# Fitting a helical minibinder to a pocket ringed with charge

A pocket that mixes aromatic rings with acids and bases poses an awkward chemical problem. A binder has to cover the greasy surfaces while finding partners for polar groups that would otherwise be content in water. Here the pocket belonged to a GP-PDE domain-containing protein from the Bacteroidota/Chlorobiota group.

Target sequence: MNLRRHFSSQSTLKLSLGFFFASALLFFSGCQSESLTTKLTHELAPFPELIIDNGDDFVVIAHRGASGYAPENTMPAMELAYEMSAEMIEVDVMLSRDGVPVLFHDAKVDELTDGTGYLKDYSLVELQALDAGSWFSEEYVGTTIPTLEELLVWAQGKMTLNVEIKTEAFREELEQSVEPKVVALVEKYDMANQVIFSSFDYQILARLQELAPSIPAAVLYEAVQSGRKGPIDVVNELQADGFNCSWRQYSEQWQQLLEPSAVPVLIYTVNEAEQMAELIQRGVNGIFSDYPDVLAEVATAELSVAEVAAAELSTP

Starting minibinder, 63 residues: MRKLTTAEEFEEVLAELADQIETRSAPLDDIYELLVEAQEQNPDGSQQEEIDAVFDLFDRQLH

Computed backbone of the complex, before any changes:
Amino acid sequence: MNLRRHFSSQSTLKLSLGFFFASALLFFSGCQSESLTTKLTHELAPFPELIIDNGDDFVVIAHRGASGYAPENTMPAMELAYEMSAEMIEVDVMLSRDGVPVLFHDAKVDELTDGTGYLKDYSLVELQALDAGSWFSEEYVGTTIPTLEELLVWAQGKMTLNVEIKTEAFREELEQSVEPKVVALVEKYDMANQVIFSSFDYQILARLQELAPSIPAAVLYEAVQSGRKGPIDVVNELQADGFNCSWRQYSEQWQQLLEPSAVPVLIYTVNEAEQMAELIQRGVNGIFSDYPDVLAEVATAELSVAEVAAAELSTP
Amino acid sequence: MRKLTTAEEFEEVLAELADQIETRSAPLDDIYELLVEAQEQNPDGSQQEEIDAVFDLFDRQLH
């Protein structure tokens, strides 16, 4: 299938509405001014595990759990991340047909389970019958898709969570949508001080902030919804409490805009130790990795070097 | 990958790669190699915004 034809010709294949990227390619004729704003217009809800002082705090985030070693978004991956001393676990939240928040990344279940079709067309009971582990290895045959509730119970008093809410879980009718359900669960288990929400969907972020302004919500930068504005303009427009982007997007210019702002900056997804070290030296506040053990080791080494360098500056 | 010399040729290849990312219809390593090759064929930077947009989609799909 040729995505160019989706952009220019309205060709036959359906999902042009879901392609924010496609819209960006078609609209370059209206140049956007590059933003140099560094000043926030709102107060930040504080992130768990981060105390931003002089820009030095850093958090190790296990991406979908320890997903380099166990099936992503499953309880084995969470247990392993905890055993590896990850400071935070990131997970992806979808919504079952019967309105239950579950942990899963993709809109379709085909690649990571023995099922086929869209996750949103499965009831919870049907999702729980799927094998979500054998795609990873035979050791994990029979691993099930967890609910968000199961994760919150497990994490209570034990682990902080970055909870990514997927656009596929959005419903026009608020009462049927994911946002009030995830807020209610977080409050039910007294996890408001152990959770950060994140999303690529700016409508979801707006609802989360209206429903639970004390729970920090981070933007995952998305160029089309942003109108290609700079990071601080986006943070201000959304009243976001943090800024998440890819390592590829995190230019020197964005670093210069974000550093003075005190907005927590988290970078995804970094699995190479040299790249981890480079980003830590650039002062990011956290990294998402499939290999939280490698990241923890790199972070320990790099932050020890920074402490020695700071002590040397203060002695002369 | 074929030699790319016009904006139309870049758009055609980049649209195909973006579709493969969205549908999971090719191995991610193969898609990445083709994206890098397209970048190497863009030394004057005239297609850099379009190439960057596909890399953003690639990275988002992996998060």

All structures and binding effects described here were predicted by computation, not measured.

In the starting model, the binder's terminal His63 sat among the target's Glu90, Phe200, Leu220, Tyr268 and Phe288, while helix 3 supplied most other contacts. A script made swaps in the parent sequence, meaning the best design so far.

## Helix 2 and the tail

Once tyrosine 32 to tryptophan and glutamate 49 to glutamine were in the binder, predicted affinity was higher. On helix 2, Tyr32 had only grazed the target's Arg248, whereas Trp32 lay against it, with the binder in a different pose. Position 49, on helix 3, made no lasting contact either way. A broad indole ring suits arginine's flat, charged end, which may explain the gain, though neither swap was tested alone. Both were kept.

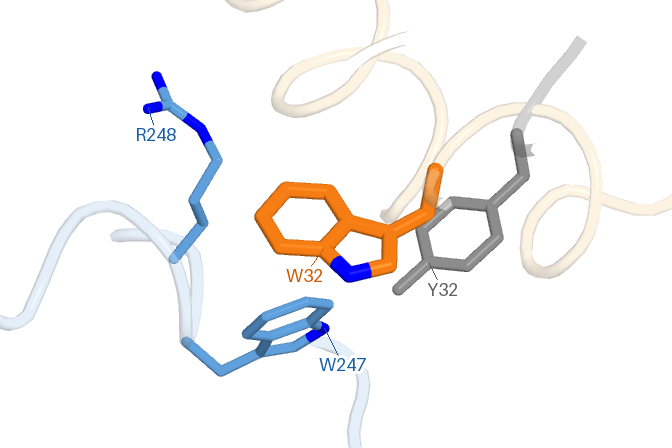
Tyrosine 32 to tryptophan near the target's Trp247 and Arg248, with the old side chain gray, the new one orange and target residues blue. These views use one predicted model apiece and draw its polar contacts as dashes; the discussion ignores those that don't recur across predictions.

Following phenylalanine 58 to proline and histidine 63 to aspartate, the modelled complex was far less stable, and the mutant was dropped. No reliable pose emerged. Phe58 had lacked a steady partner, but proline tends to break helices. Aspartate removed the binder's terminal ring from its aromatic surroundings and may have been repelled by the target's Glu90.

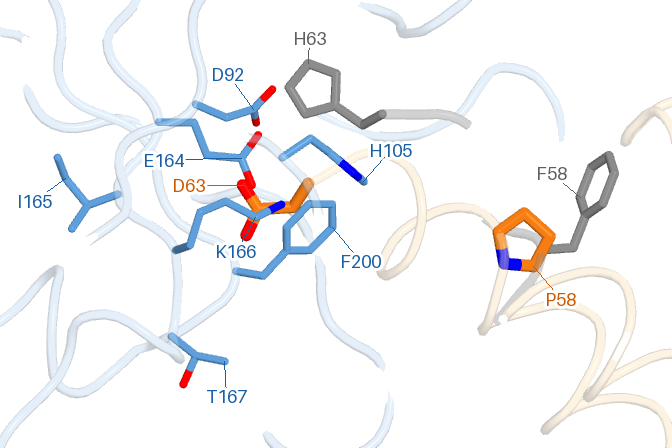
Histidine 63 to aspartate and phenylalanine 58 to proline, overlaid on the parent's pose near the target's His105, Glu164 and Phe200.

The mutant with arginine 24 to asparagine and leucine 62 to aspartate was predicted to bind better, and became the parent sequence. In the loop after helix 1, Asn24 gave up salt bridges to the target's Glu72 and Asp106. At the end of helix 3, Asp62 kept a backbone hydrogen bond to the target's Thr269 and paired with its Arg248, as did binder Asp29 in the shifted pose. The new charge pairs plausibly outweighed those lost.

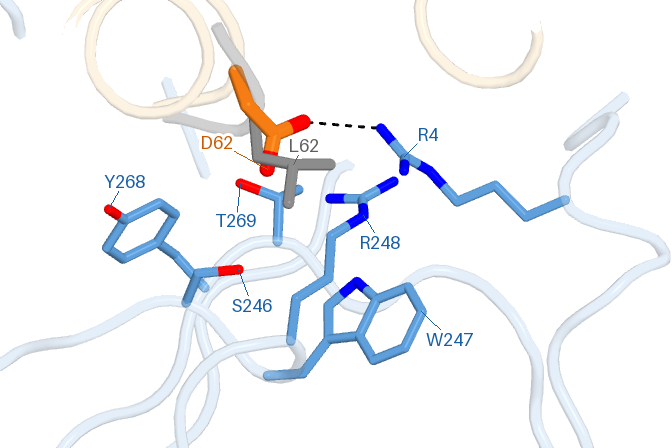
Leucine 62 to aspartate beside the target's Arg248, Tyr268 and Thr269.

## The acidic face of helix 3

With aspartate 56 to leucine and glutamine 61 to asparagine in place, computed affinity was far lower. Despite lying near the target's acidic Glu222, Asp56 had hydrogen-bonded to the backbone of Ala223 and Val224, which a leucine side chain cannot do. The shorter Asn61 lost a hydrogen bond to the target's Asp106, and the binder shifted. Neither swap was kept.

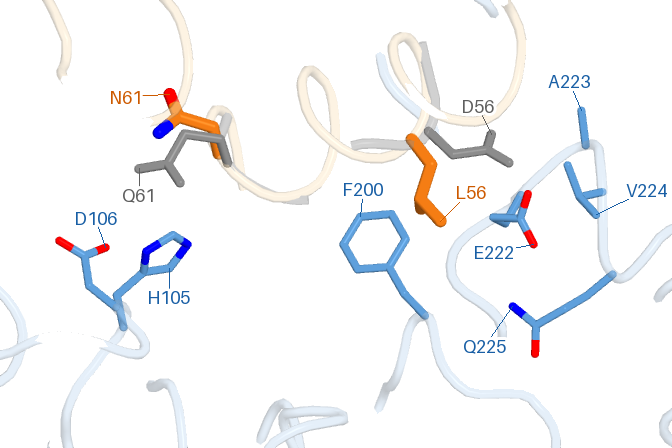
Aspartate 56 to leucine and glutamine 61 to asparagine, with the target's Asp106, Glu222, Ala223 and Val224.

After aspartate 52 to glutamate and aspartate 59 to threonine, the predicted complex was less stable, so the parent sequence stood. Glu52 preserved the salt bridge to the target's Arg228, while Thr59 stayed against the target's Tyr268 but lost a hydrogen bond to Gln249. Binder Asn24 and Gln48 also lost contacts, leaving no single clear cause.

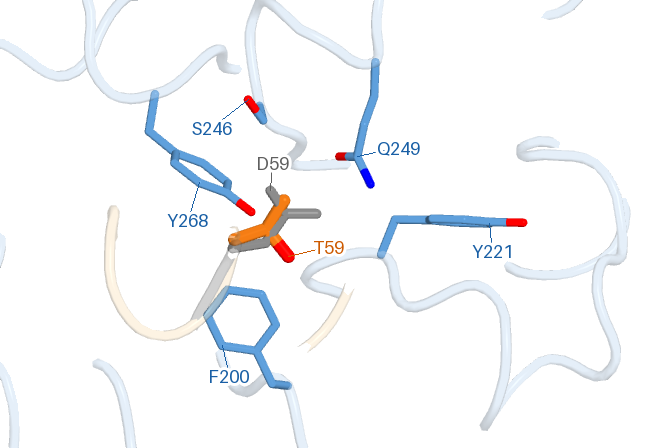
Aspartate 59 to threonine near the target's Ser246, Gln249 and Tyr268.

The mutant with aspartate 52 to glycine and aspartate 62 to tyrosine was expected to bind far worse, and was set aside. Gly52 lost touch with the target's Arg228, and neither Tyr62 nor binder Asp29 bridged to the target's Arg248. Stripping Arg248 of these partners could have been costly, and glycine may also have loosened the helix.

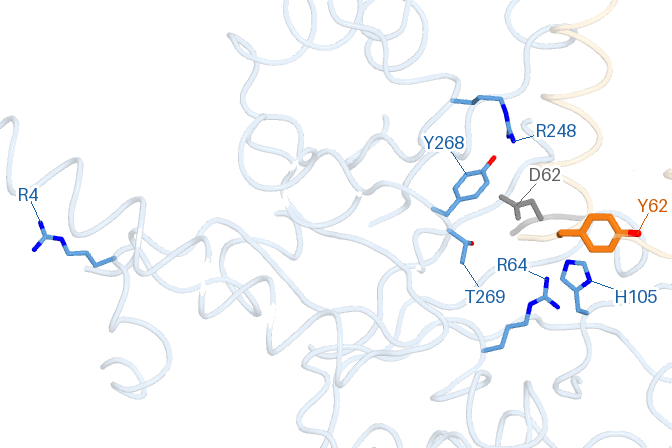
Aspartate 62 to tyrosine among the target's Arg64, Arg248 and Tyr268.

Once alanine 53 to glycine and aspartate 56 to leucine were in the sequence, predicted affinity was lower, and both were discarded. Position 53 merely brushed the target's Val224 before and after. Leu56 again forfeited the bonds to the target's backbone, and in both Leu56 mutants binder Arg60 switched from the target's Glu222 to Glu168. The repetition suggested that Asp56 helped hold the helix in position.

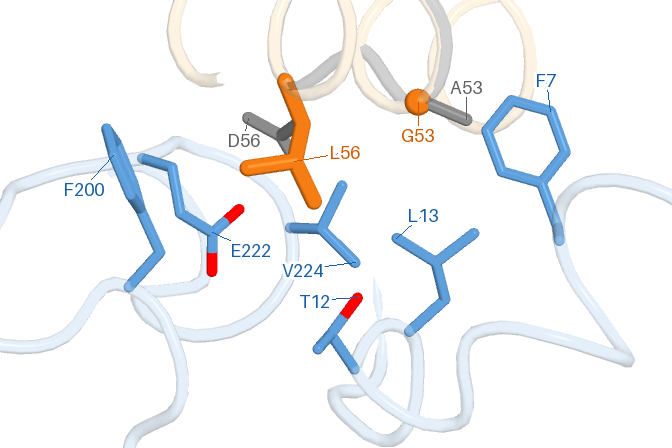
Aspartate 56 to leucine and alanine 53 to glycine near the target's Phe200, Glu222 and Val224, with the old binder overlaid on the new pose.

## The loop after helix 1 and the middle of helix 3

Following asparagine 24 to arginine and aspartate 59 to asparagine, the modelled complex was more stable. The restored Arg24 bridged to the target's Glu72 and Asp106 and rested on Glu111 and Leu112, despite the like charge of nearby Arg64. Asn59 kept touching the target's Tyr268 without bonding to Gln249, so that bond appeared dispensable. As the pose shifted, binder His63 gained a hydrogen bond to the target's Glu164. This mutant became the parent sequence.

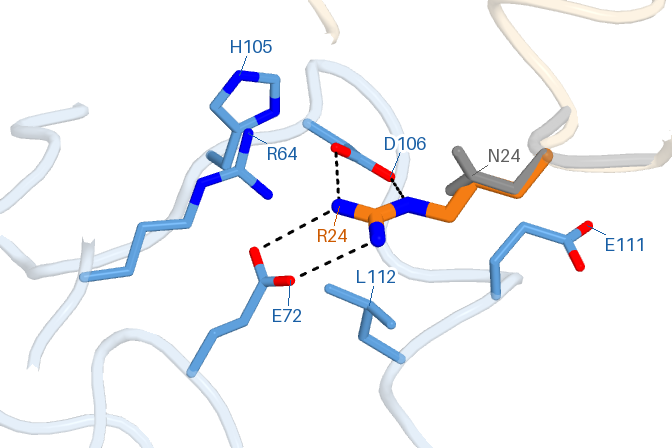
Asparagine 24 to arginine near the target's Glu72, Asp106 and Glu111, with the old binder overlaid on the new pose.

The mutant with aspartate 52 to serine and phenylalanine 55 to glutamine was predicted to bind about equally, and was not adopted. Position 55 had no steady partner in either form. Ser52 gave up the salt bridge to the target's Arg228, suggesting that this pair contributed little.

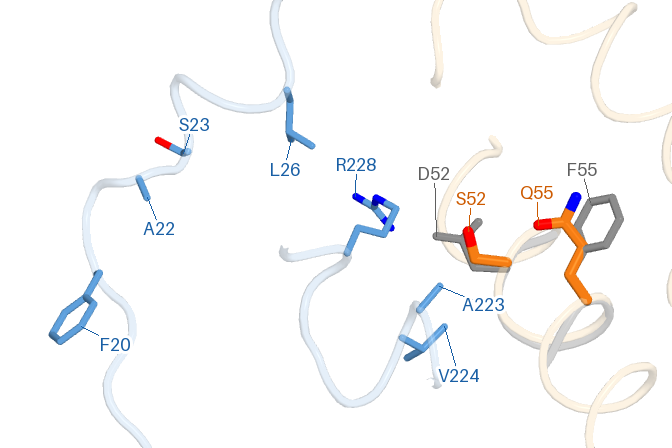
Aspartate 52 to serine and phenylalanine 55 to glutamine, with the target's Ala223, Val224 and Arg228.

With arginine 24 to histidine and leucine 57 to tryptophan in place, computed affinity was far lower, and the parent sequence stayed. His24, shorter and mostly uncharged, kept none of arginine's contacts, while position 57 remained without a stable contact. Binder Asp29 also parted from the target's Arg248. Since asparagine had been tolerated at 24, arginine's lost bridges may be only part of the explanation.

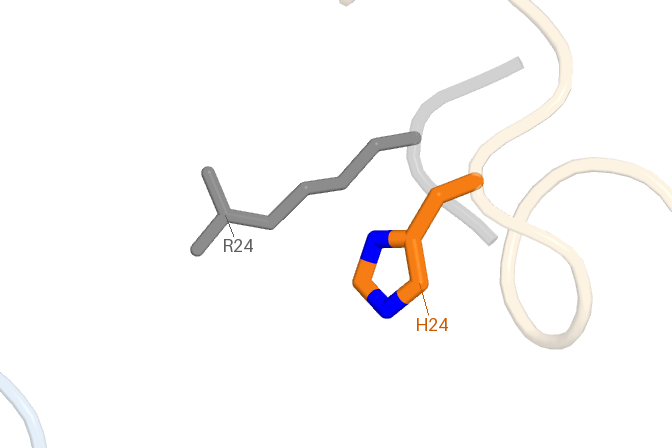
Arginine 24 to histidine, with the old binder overlaid on the new pose and no target residue close enough to draw.

## The end of helix 3 and the interface edges

After asparagine 59 to tyrosine and glutamine 61 to lysine, the predicted complex was about as stable as before. Tyr59 traded the target's Tyr268 for Ser246, Arg248 and Gln249, and Lys61 added a salt bridge to the target's Asp106. That acid already had binder Arg24 as a partner, perhaps limiting the benefit. Neither swap was retained.

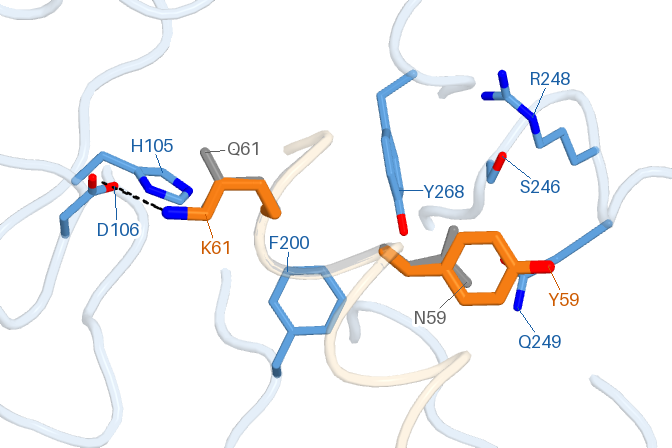
Asparagine 59 to tyrosine and glutamine 61 to lysine, with the target's Asp106, Ser246, Arg248 and Gln249.

The mutant with threonine 23 to serine and glutamine 61 to asparagine was expected to bind about equally, and was left behind. Position 23, on helix 1, still skimmed the target's Glu111. Asn61 kept the backbone hydrogen bond to the target's Arg64 and leaned on His105. This tolerance pointed toward Leu56 as the likelier problem in the earlier Asn61 mutant.

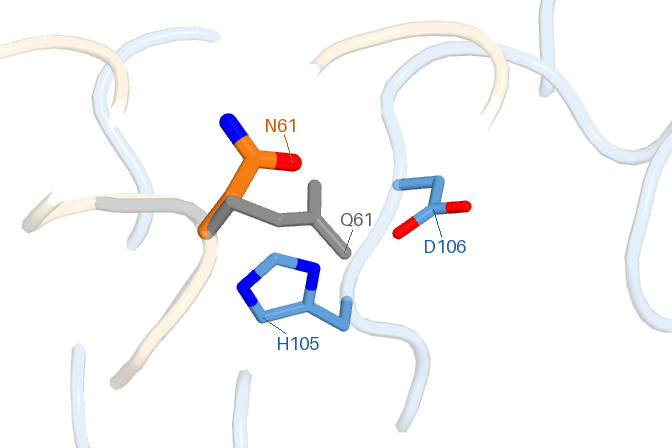
Glutamine 61 to asparagine beside the target's His105 and Asp106.

Once threonine 23 to glycine and glutamate 50 to leucine were in the sequence, predicted affinity was far lower, and both were rejected. The swapped residues lost only faint contacts, with the target's Glu111 and Phe7 respectively. However, the pose shifted and binder Arg24 lost its salt bridges. A flexible glycine next door may have unsettled the loop, although Leu50 could share the blame.

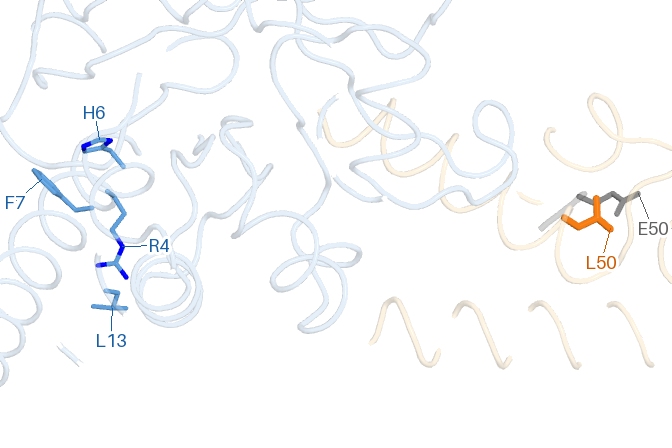
Glutamate 50 to leucine near the target's Arg4, Phe7 and Leu13.

Following aspartate 29 to asparagine and glutamate 50 to aspartate, the modelled complex was about equally stable, leaving the parent sequence unchanged. Asn29 held the target's Arg248 through a hydrogen bond, apparently an adequate substitute for the salt bridge. Asp50 lost a glancing contact with the target's Phe7, which met binder Leu57 instead.

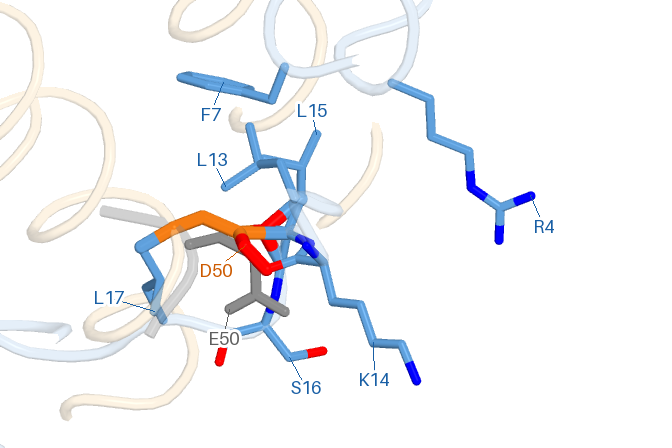
Glutamate 50 to aspartate near the target's Arg4, Phe7 and Lys14.

The mutant with alanine 53 to valine and phenylalanine 55 to leucine was predicted to bind about equally, and was not carried forward. Val53, like alanine, scarcely reached the target's Val224, and Leu55 gained only a light touch on the target's Gln249. Both seemed too peripheral to add useful packing.

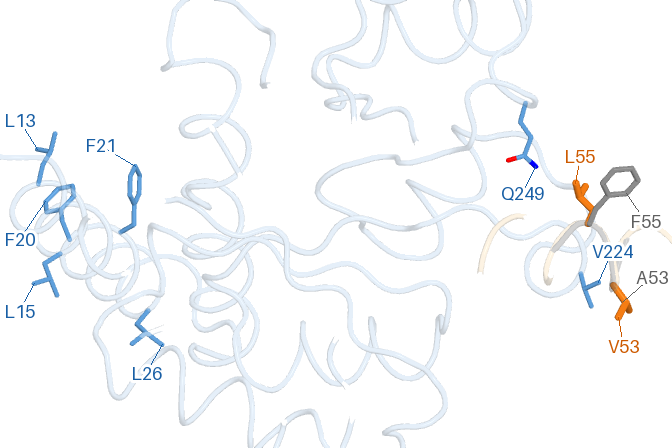
Alanine 53 to valine and phenylalanine 55 to leucine, with the target's Phe20, Val224 and Gln249.

## What this target wants

The best design combined Trp32, Gln49, Asn59 and Asp62 with the original Arg24. It was predicted to bind far better than the start, through a confidently modelled interface.

Final sequence: MRKLTTAEEFEEVLAELADQIETRSAPLDDIWELLVEAQEQNPDGSQQQEIDAVFDLFNRQDH

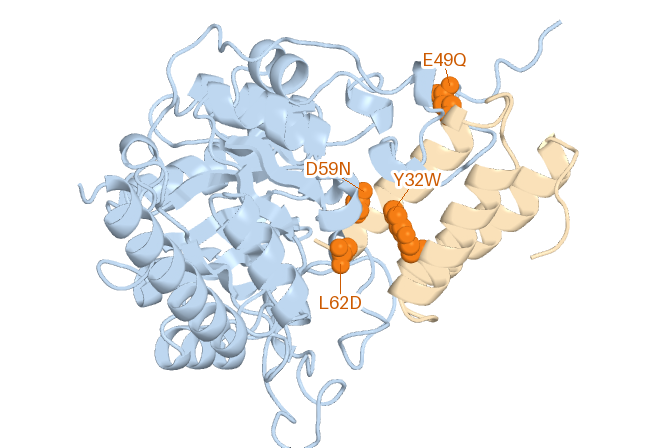
The final complex, with the target pale blue, the binder pale orange and side chains that differ from the start as orange spheres.

Because swaps came in pairs, individual preferences remain inferences. The predictions favored a terminal histidine at binder position 63 for the aromatic, acidic pocket, and an arginine at 24 for the target's Glu72 and Asp106. Around the target's Arg248, they favored tryptophan at 32, aspartate at 62 and an acid or amide at 29. At 56, they favored aspartate, whose short side chain accepted hydrogen bonds from the target's backbone.

Binder positions 52, 55, 59 and 61 were more forgiving, and an extra salt bridge did not guarantee a gain. The predictions disfavored mutants with leucine at 56, tyrosine at 62, histidine at 24 or aspartate at 63, along with every one that put glycine or proline into a helix.